Target, a bacterial anaerobic ribonucleoside-triphosphate reductase-activating protein: MLMLSGIEPESIVDGAGIRYVIFTQGCPHNCPGCHNPQTHPFSGGAPADIPAILAELKEDPLLKGVTFSGGEPFCQAVELAELAKQIHRELPRLDITVYSGYTLEQLQQMQTPGVQELLKEADWLIDGKFLLEQRDLTLRFRGSRNQRIIDLRGPEPKIVE

Starting binder, a nanobody (VHH): QVQLQESGGGLVQPGGSLRLSCAASGSLFNIFLIGWYRQPPGKQREWVATIRITGSTLYADSVKGRFAISRDNAKNTVYLQMNDLKPEDTAVYYCNALDEYGESWGQGTQVTVSS

Here is the predicted structure of the unmutated complex.
Amino acid sequence: MLMLSGIEPESIVDGAGIRYVIFTQGCPHNCPGCHNPQTHPFSGGAPADIPAILAELKEDPLLKGVTFSGGEPFCQAVELAELAKQIHRELPRLDITVYSGYTLEQLQQMQTPGVQELLKEADWLIDGKFLLEQRDLTLRFRGSRNQRIIDLRGPEPKIVE
Amino acid sequence: QVQLQESGGGLVQPGGSLRLSCAASGSLFNIFLIGWYRQPPGKQREWVATIRITGSTLYADSVKGRFAISRDNAKNTVYLQMNDLKPEDTAVYYCNALDEYGESWGQGTQVTVSS
Repeated sequence: MLMLSGIEPESIVDGAGIRYVIFTQGCPHNCPGCHNPQTHPFSGGAPADIPAILAELKEDPLLKGVTFSGGEPFCQAVELAELAKQIHRELPRLDITVYSGYTLEQLQQMQTPGVQELLKEADWLIDGKFLLEQRDLTLRFRGSRNQRIIDLRGPEPKIVE
Repeated sequence: QVQLQESGGGLVQPGGSLRLSCAASGSLFNIFLIGWYRQPPGKQREWVATIRITGSTLYADSVKGRFAISRDNAKNTVYLQMNDLKPEDTAVYYCNALDEYGESWGQGTQVTVSS
């Protein structure tokens, strides 16, 4: 059961284009100065209404894609991979962007269930923990200079920024 | 980073039961997911079961209804109860934990199911 802290139905700051942002609940990283501290507890949040999410995605022609963000999306990788597959199947015009406090290199080596499946479904990854000492308010889609935007659509991952 | 130690493996006949233990060097409240994996002879390591910090559980299809994962937070230990064991369950069983630093692995414990 996918647990969410919230949804932002039309964001311009959470990936390329207009994004439907799904904020997951629970984050093990505990980054100082995190922009979403309400997502850190694993005991909070509410069950996702998947049929409602899909209906909202279908009704908004302005959306370029869906962004998985919040706490740590890869802590719920099984549920998010299943959702991402359903989005790609039913709404192939939408791309998938995923935020993670883990790096791509860490994620690629994980045997945690769902992680490789979610990476396969992701078109874009924004990886890296938020580091308050590297905060930079001029960055697109990122909070600190250590974070990367990675294109996963090709045969090999490609760091873009 | 957490250290993990498995125990409880051994030789058992088909249809028998075993209980594996995974002791963590620190609090389970610092670990989001902890679970069991196995490497059958000559095969790649495969996922078996996971328990989340919330207490929710996930199982591979091959073990559903036969295996049960549980946690004892006071002892910082996760258990795998294995029932109705089959020869194909023969493997080295590894514990794995996901924390803020990534994945950590134990050394493994051998389970052999043989008549």

Every structure and outcome described here was computed, and none was measured in an assay. Residues are numbered sequentially along each chain, without an antibody numbering scheme.

The site combined target loops with parts of helices. On one side, the binder's CDR1 loop set Phe32 against target Pro28 and Phe42, and Leu33 against target Cys75. From CDR2, Ile53 and Thr54 also met target Phe42, while Arg52 formed a salt bridge with target Glu79.

In CDR3, Leu98 lay against target Tyr102 and Met110, and the backbones of Asp99, Glu100 and Tyr101 hydrogen-bonded to target Tyr102, Lys129 and Gln106, respectively. Binder Glu103 rested on target Met110 and hydrogen-bonded to Gln111 and Thr112. From the nanobody's framework, Tyr37, Arg45 and Trp105 gathered around target Gln111, and Trp47 touched target Pro113.

The first design carried Phe32Val in CDR1, and its predicted affinity improved. Valine kept the contacts with target Pro28 and Phe42 and added one with Cys75. A smaller side chain can touch more neighbors if it settles among them more neatly, and the compact valine probably suited this nonpolar patch better than the flat ring had. This became the best design so far, and Val32 was carried forward.

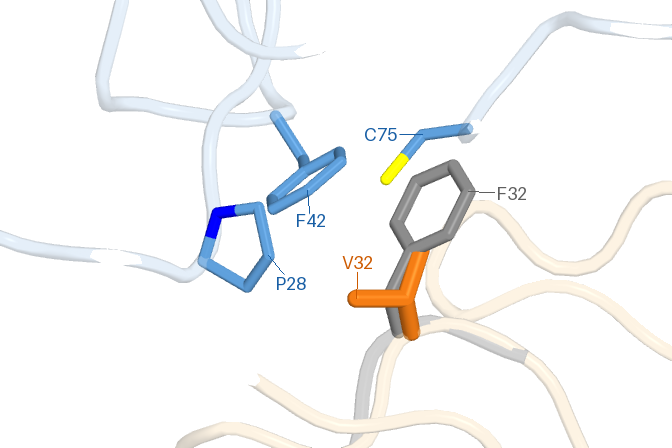
Phe32Val, with the old side chain in gray, the new one in orange, and target Pro28, Phe42 and Cys75 in blue. Dashes in these pictures mark polar contacts in a single prediction; some don't hold up in repeat predictions, and the text doesn't count them.

With Val32Ile, the binder was predicted to grip the target less well than the best design so far. Isoleucine touched the same target residues, Pro28, Phe42 and Cys75, so the contacts did not explain the decline. Its extra carbon may have crowded a space that valine already filled. Val32 stayed.

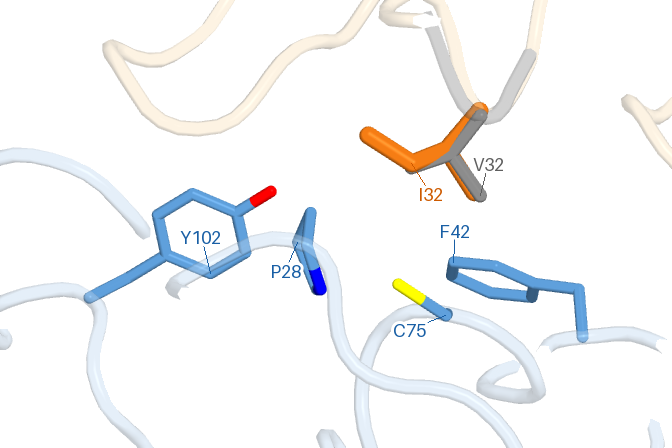
Val32Ile beside target Pro28, Phe42, Cys75 and Tyr102.

The double mutation Ile53Phe/Asp99Glu was computed to be unfavorable for binding. Binder Phe53 stayed on target Phe42 and also reached Gln76, while Glu99 preserved the backbone hydrogen bond to target Tyr102. Next door, binder Glu100 lost its backbone bond to target Lys129 and came against His29. That exchange may have been costly, but the decline could not be assigned to either mutation, and neither was kept.

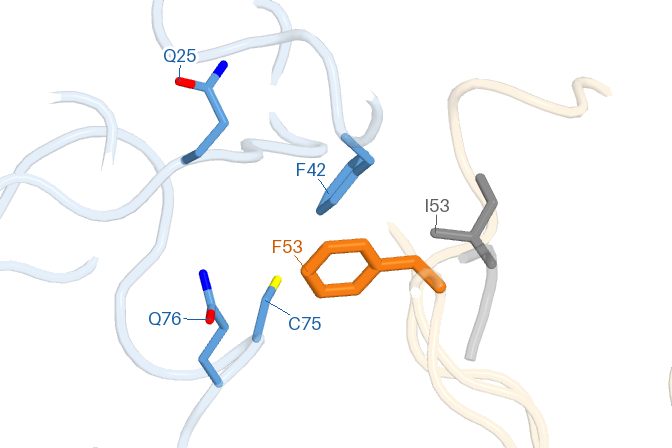
Ile53Phe with target Gln25, Phe42, Cys75 and Gln76.

By the model's reckoning, Leu98Phe made a far weaker binder than the best design so far. The ring retained leucine's contacts with target Tyr102 and Met110 and added Cys75. A longer list of contacts need not mean a better fit: the rigid aromatic group may have been the wrong shape for the space between these residues.

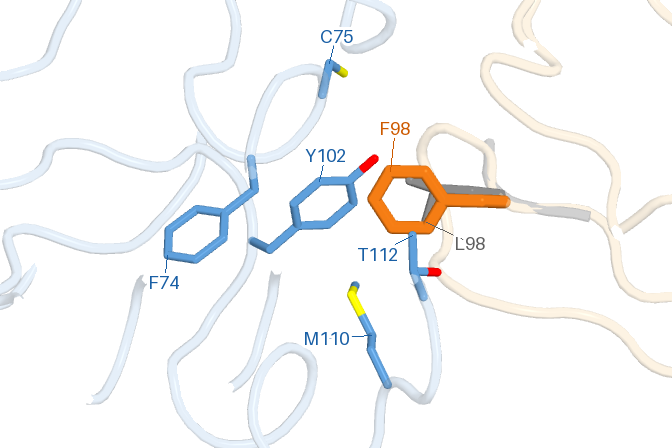
Leu98Phe among target Phe74, Cys75, Tyr102, Met110 and Thr112.

For Thr50Leu/Glu100Trp, predicted affinity declined sharply. Binder Leu50 pressed on target Pro113, which threonine had only grazed. Trp100 kept the backbone bond to target Lys129 but traded contact with Pro28 for packing against His29 and Lys129. Elsewhere, binder Asn30 gained packing and a hydrogen bond with target Pro28, and binder Leu58 met target Val78. Replacing an acid with a bulky ring near a positively charged lysine may have outweighed these gains, although the two mutations were not separated. Both were dropped.

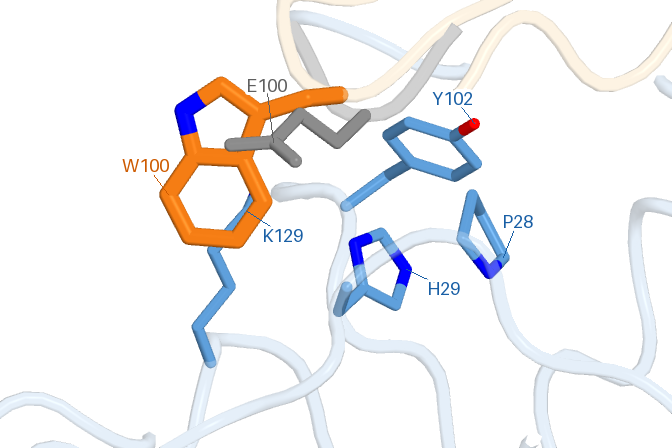
Glu100Trp near target Pro28, His29, Tyr102 and Lys129.

With Gly102Phe in CDR3, the modelled grip on the target was much worse. Binder Gly102 had lightly brushed target Tyr102, Gln106 and Met110, whereas phenylalanine found no lasting partner. Binder Glu103 gained packing on target Gln111, but the backbone bond from Glu100 to target Lys129 disappeared. Glycine can adopt backbone angles that other residues resist, so replacing it may have reshaped the loop.

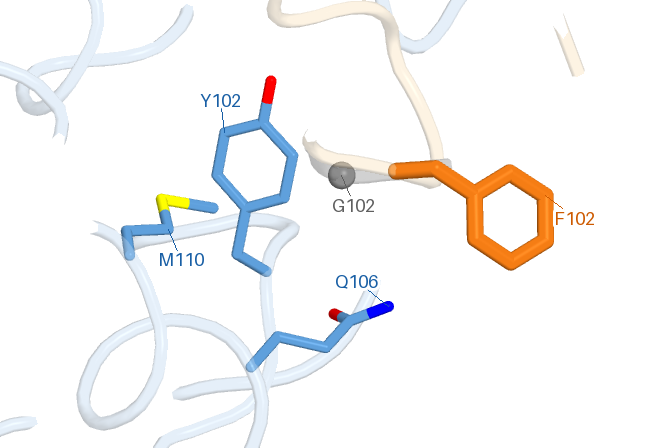
Binder Gly102Phe with target Tyr102, Gln106 and Met110.

Glu103Tyr was strongly unfavorable in the prediction. The glutamate had lain against target Met110 and hydrogen-bonded to the backbone of Gln111 and Thr112, as well as to the Thr112 side chain. The tyrosine could not be placed reliably, so its contacts were unknown. A carboxylate can accept several hydrogen bonds from a loop at once, a job that a phenol ring probably could not take over.

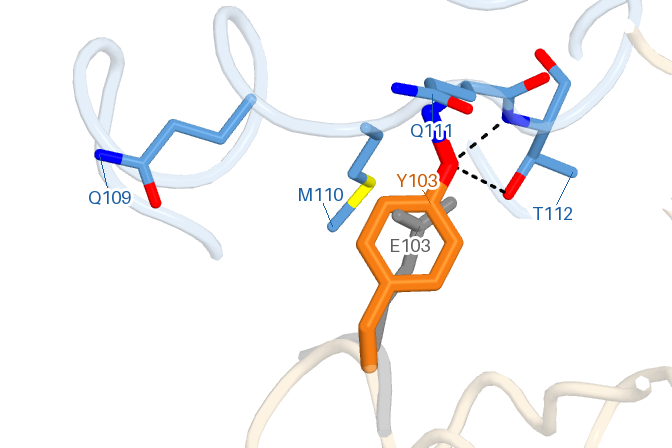
Glu103Tyr alongside target Gln109, Met110, Gln111 and Thr112.

The model judged Gly102Ala a far weaker binder than the best design so far. Alanine made no stable contact with the target. Binder Glu100 switched its backbone bond from target Lys129 to His29, and Glu103 gained packing on target Gln111. That a single methyl group cost so much suggested that the trouble at this position went beyond the bulk of a ring.

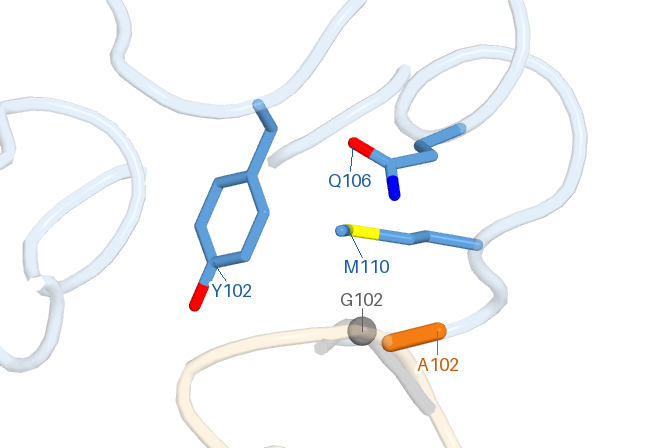
Binder Gly102Ala with target Tyr102, Gln106 and Met110.

For the Ile53Trp design, computed affinity declined. Tryptophan kept the contact with target Phe42, added a hydrogen bond to its backbone and reached Gln76, none of which accounted for a loss. Both designs with an aromatic residue here had fallen behind, which hinted at a preference for the smaller aliphatic side chain, though only this one tested the position alone.

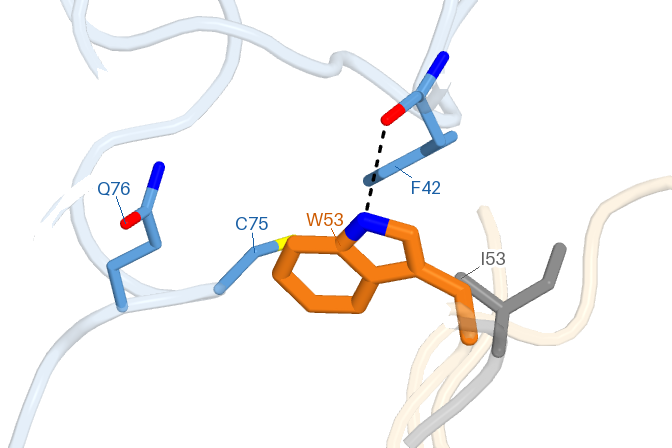
Ile53Trp beside target Phe42, Cys75 and Gln76.

With Thr50His/Asp99Trp, the binder was expected to hold the target less tightly. His50 leaned on target Pro113, and Trp99 kept the backbone bond to target Tyr102, but much shifted around them. Binder Arg52 exchanged its salt bridge with target Glu79 for a hydrogen bond to the backbone of Cys75. Binder Leu98 left target Tyr102, and Glu100 lost its bond to target Lys129. New packing by binder Asn30 on target Pro28 and by Glu100 on target His29 apparently did not compensate. Neither mutation could be singled out, and neither was kept.

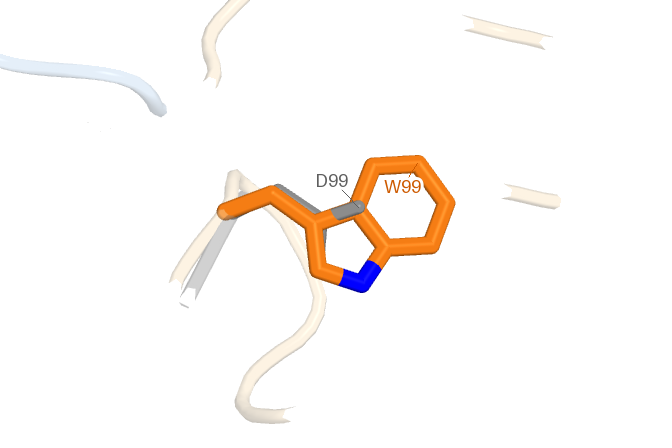
Asp99Trp, with no target residue near enough to be drawn.

Leu98Ile was predicted to be highly unfavorable. Where leucine had sat firmly against target Tyr102 and Met110, isoleucine only skimmed those residues and Thr112. The two side chains are isomers, but isoleucine branches closer to the backbone. Together with the phenylalanine result, this suggested that the position depended on leucine's particular shape as well as its hydrophobicity.

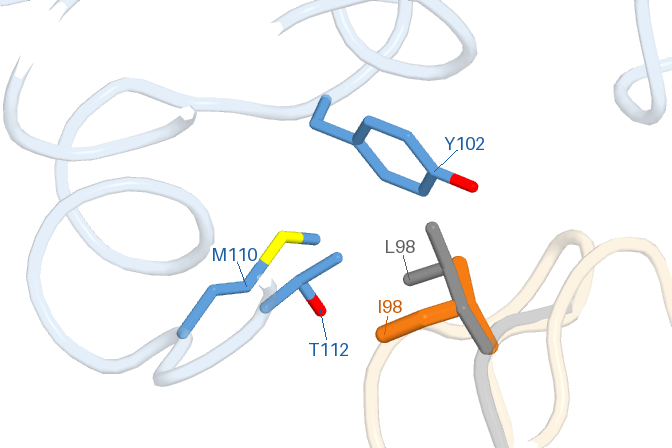
Leu98Ile near target Tyr102, Met110 and Thr112.

By the model's estimate, Gly102Tyr bound far more weakly than the best design so far. The new tyrosine lost glycine's faint contacts and formed no steady ones of its own. This time the bond from binder Glu100 to target Lys129 was not lost, so breaking it could not be the general explanation for the results at this position.

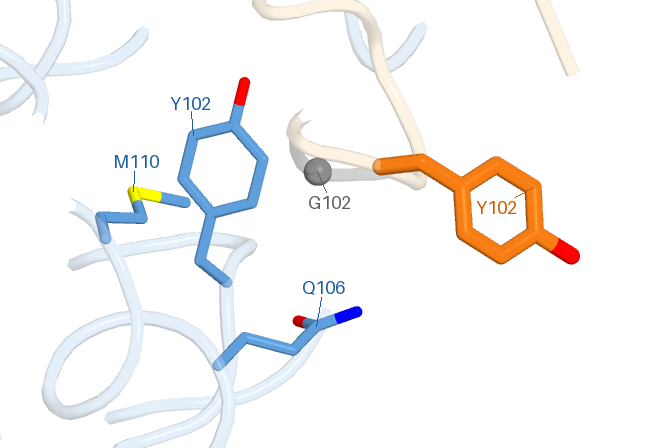
Binder Gly102Tyr with target Tyr102, Gln106 and Met110.

For Gly102Asn, predicted affinity fell steeply. Asparagine had no persistent contact with the target, binder Glu100 lost its backbone bond to target Lys129, and Glu103 gained packing on target Gln111. Small, polar and aromatic replacements had now all fared badly. The simplest inference was that the loop needed either glycine's backbone freedom or its lack of a side chain.

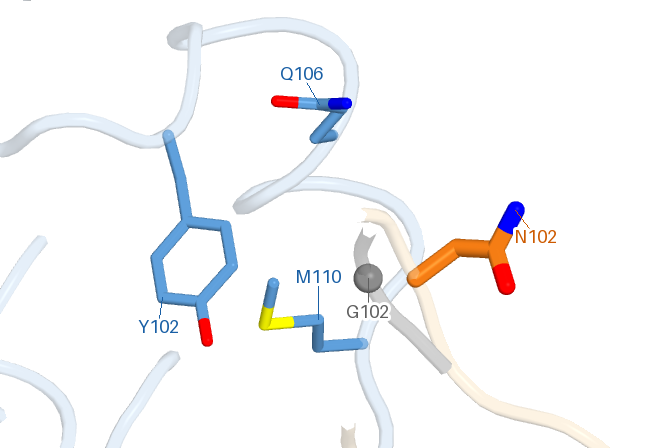
Binder Gly102Asn with target Tyr102, Gln106 and Met110.

With Thr50Pro/Thr54Ile, the computed grip was far poorer. Proline, like threonine, scarcely reached target Pro113. Binder Thr54 had only brushed target Phe42 in the best design so far, whereas Ile54 nestled against Met3, Gln25, Phe42 and Gln76. Binder Leu58 and Glu103 also gained packing, on target Val78 and Gln111 respectively. These gains left the loss unexplained. Proline has no backbone NH and may have disturbed the strand leading into CDR2, but its effect was not isolated. Both mutations were discarded.

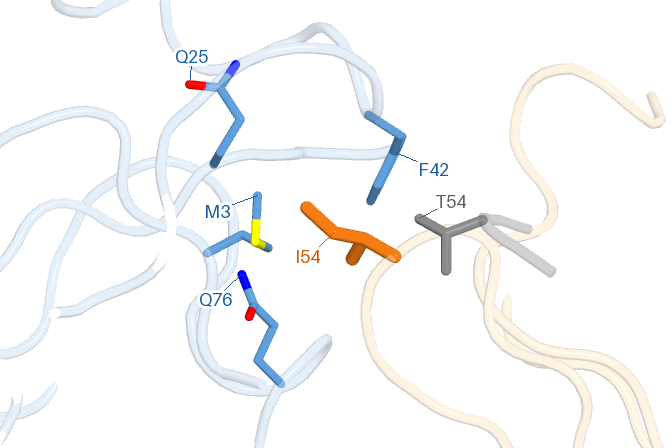
Thr54Ile among target Met3, Gln25, Phe42 and Gln76.

Phe29Ser/Thr50Val was favorable for predicted binding. Binder position 29 had no regular contact with the target before or after. Val50 packed against target Pro113, which threonine had hardly reached, while binder Tyr37 lost its hydrogen bond to the backbone of target Gln111. Valine has nearly the shape of threonine, with a methyl in place of the hydroxyl, and plausibly made a better neighbor for the nonpolar proline ring. An indirect contribution from Ser29 remained possible. Both mutations were carried forward with Val32 as the best design so far.

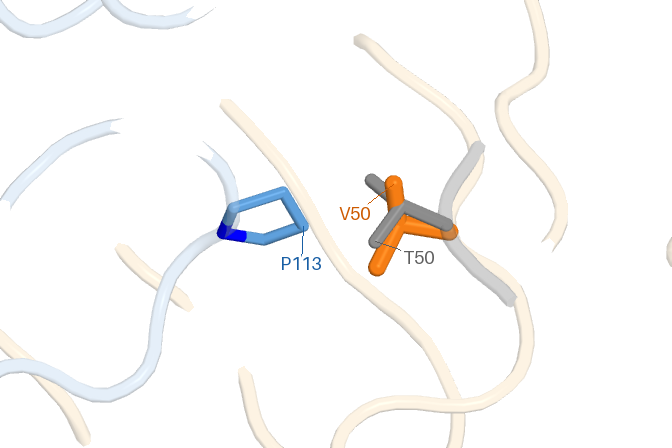
Thr50Val beside target Pro113.

In the model's assessment, Val32Phe/Val50Thr made a far weaker binder than that new best design. Restoring the two original residues removed the contact between position 32 and target Cys75 and loosened that between position 50 and target Pro113. Binder Leu33 also came away from target Thr112, although Tyr37 regained its bond to target Gln111. Ser29 was the only remaining difference from the start, so it was evidently not enough alone. The valines mattered as a pair, though this design could not divide the credit between them, and both stayed.

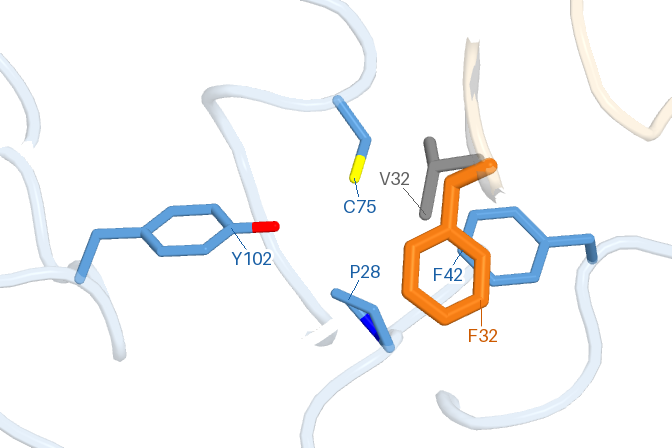
Val32Phe with target Pro28, Phe42, Cys75 and Tyr102.

The best design overall was Phe29Ser/Phe32Val/Thr50Val. It was predicted to bind far better than the starting nanobody, and its interface was modelled with confidence.

Final sequence: QVQLQESGGGLVQPGGSLRLSCAASGSLSNIVLIGWYRQPPGKQREWVAVIRITGSTLYADSVKGRFAISRDNAKNTVYLQMNDLKPEDTAVYYCNALDEYGESWGQGTQVTVSS

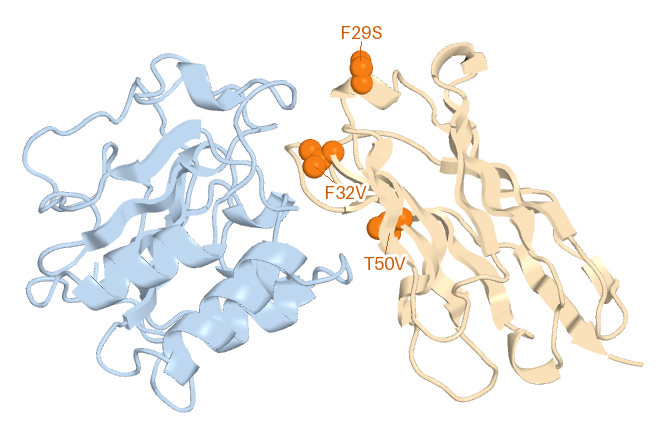
The final complex, with the target in pale blue, the binder in pale orange, and side chains that differ from the start as orange spheres.

Against this target, the predictions favored modest, well-fitted aliphatic side chains on the nonpolar patches. These were valine at binder position 32 against target Pro28, Phe42 and Cys75, isoleucine at 53 against Phe42, and leucine at 98 against Tyr102 and Met110. Valine at 50, against target Pro113, probably belonged with them, though it was never tested alone.

For the polar contacts, the predictions favored keeping binder Glu103, whose carboxylate engaged the target's Gln111 and Thr112, and glycine just before it at 102. The best design also had salt bridges from binder Arg52 to target Glu79 and from binder Glu100 to target Lys129. It retained the CDR3 backbone bonds to target Tyr102, Lys129 and Gln106, along with the framework contacts around target Gln111 and Pro113.

The predictions argued against aromatic rings at binder positions 32, 53, 98 and 103, isoleucine at 32 or 98, and every replacement tried for Gly102. Changes at 54, 99 and 100, and leucine, histidine or proline at 50, appeared only in losing pairs, so the case against each was less certain. Larger side chains often added contacts while lowering predicted binding, which suggested that this site rewarded a close match in shape more than added bulk.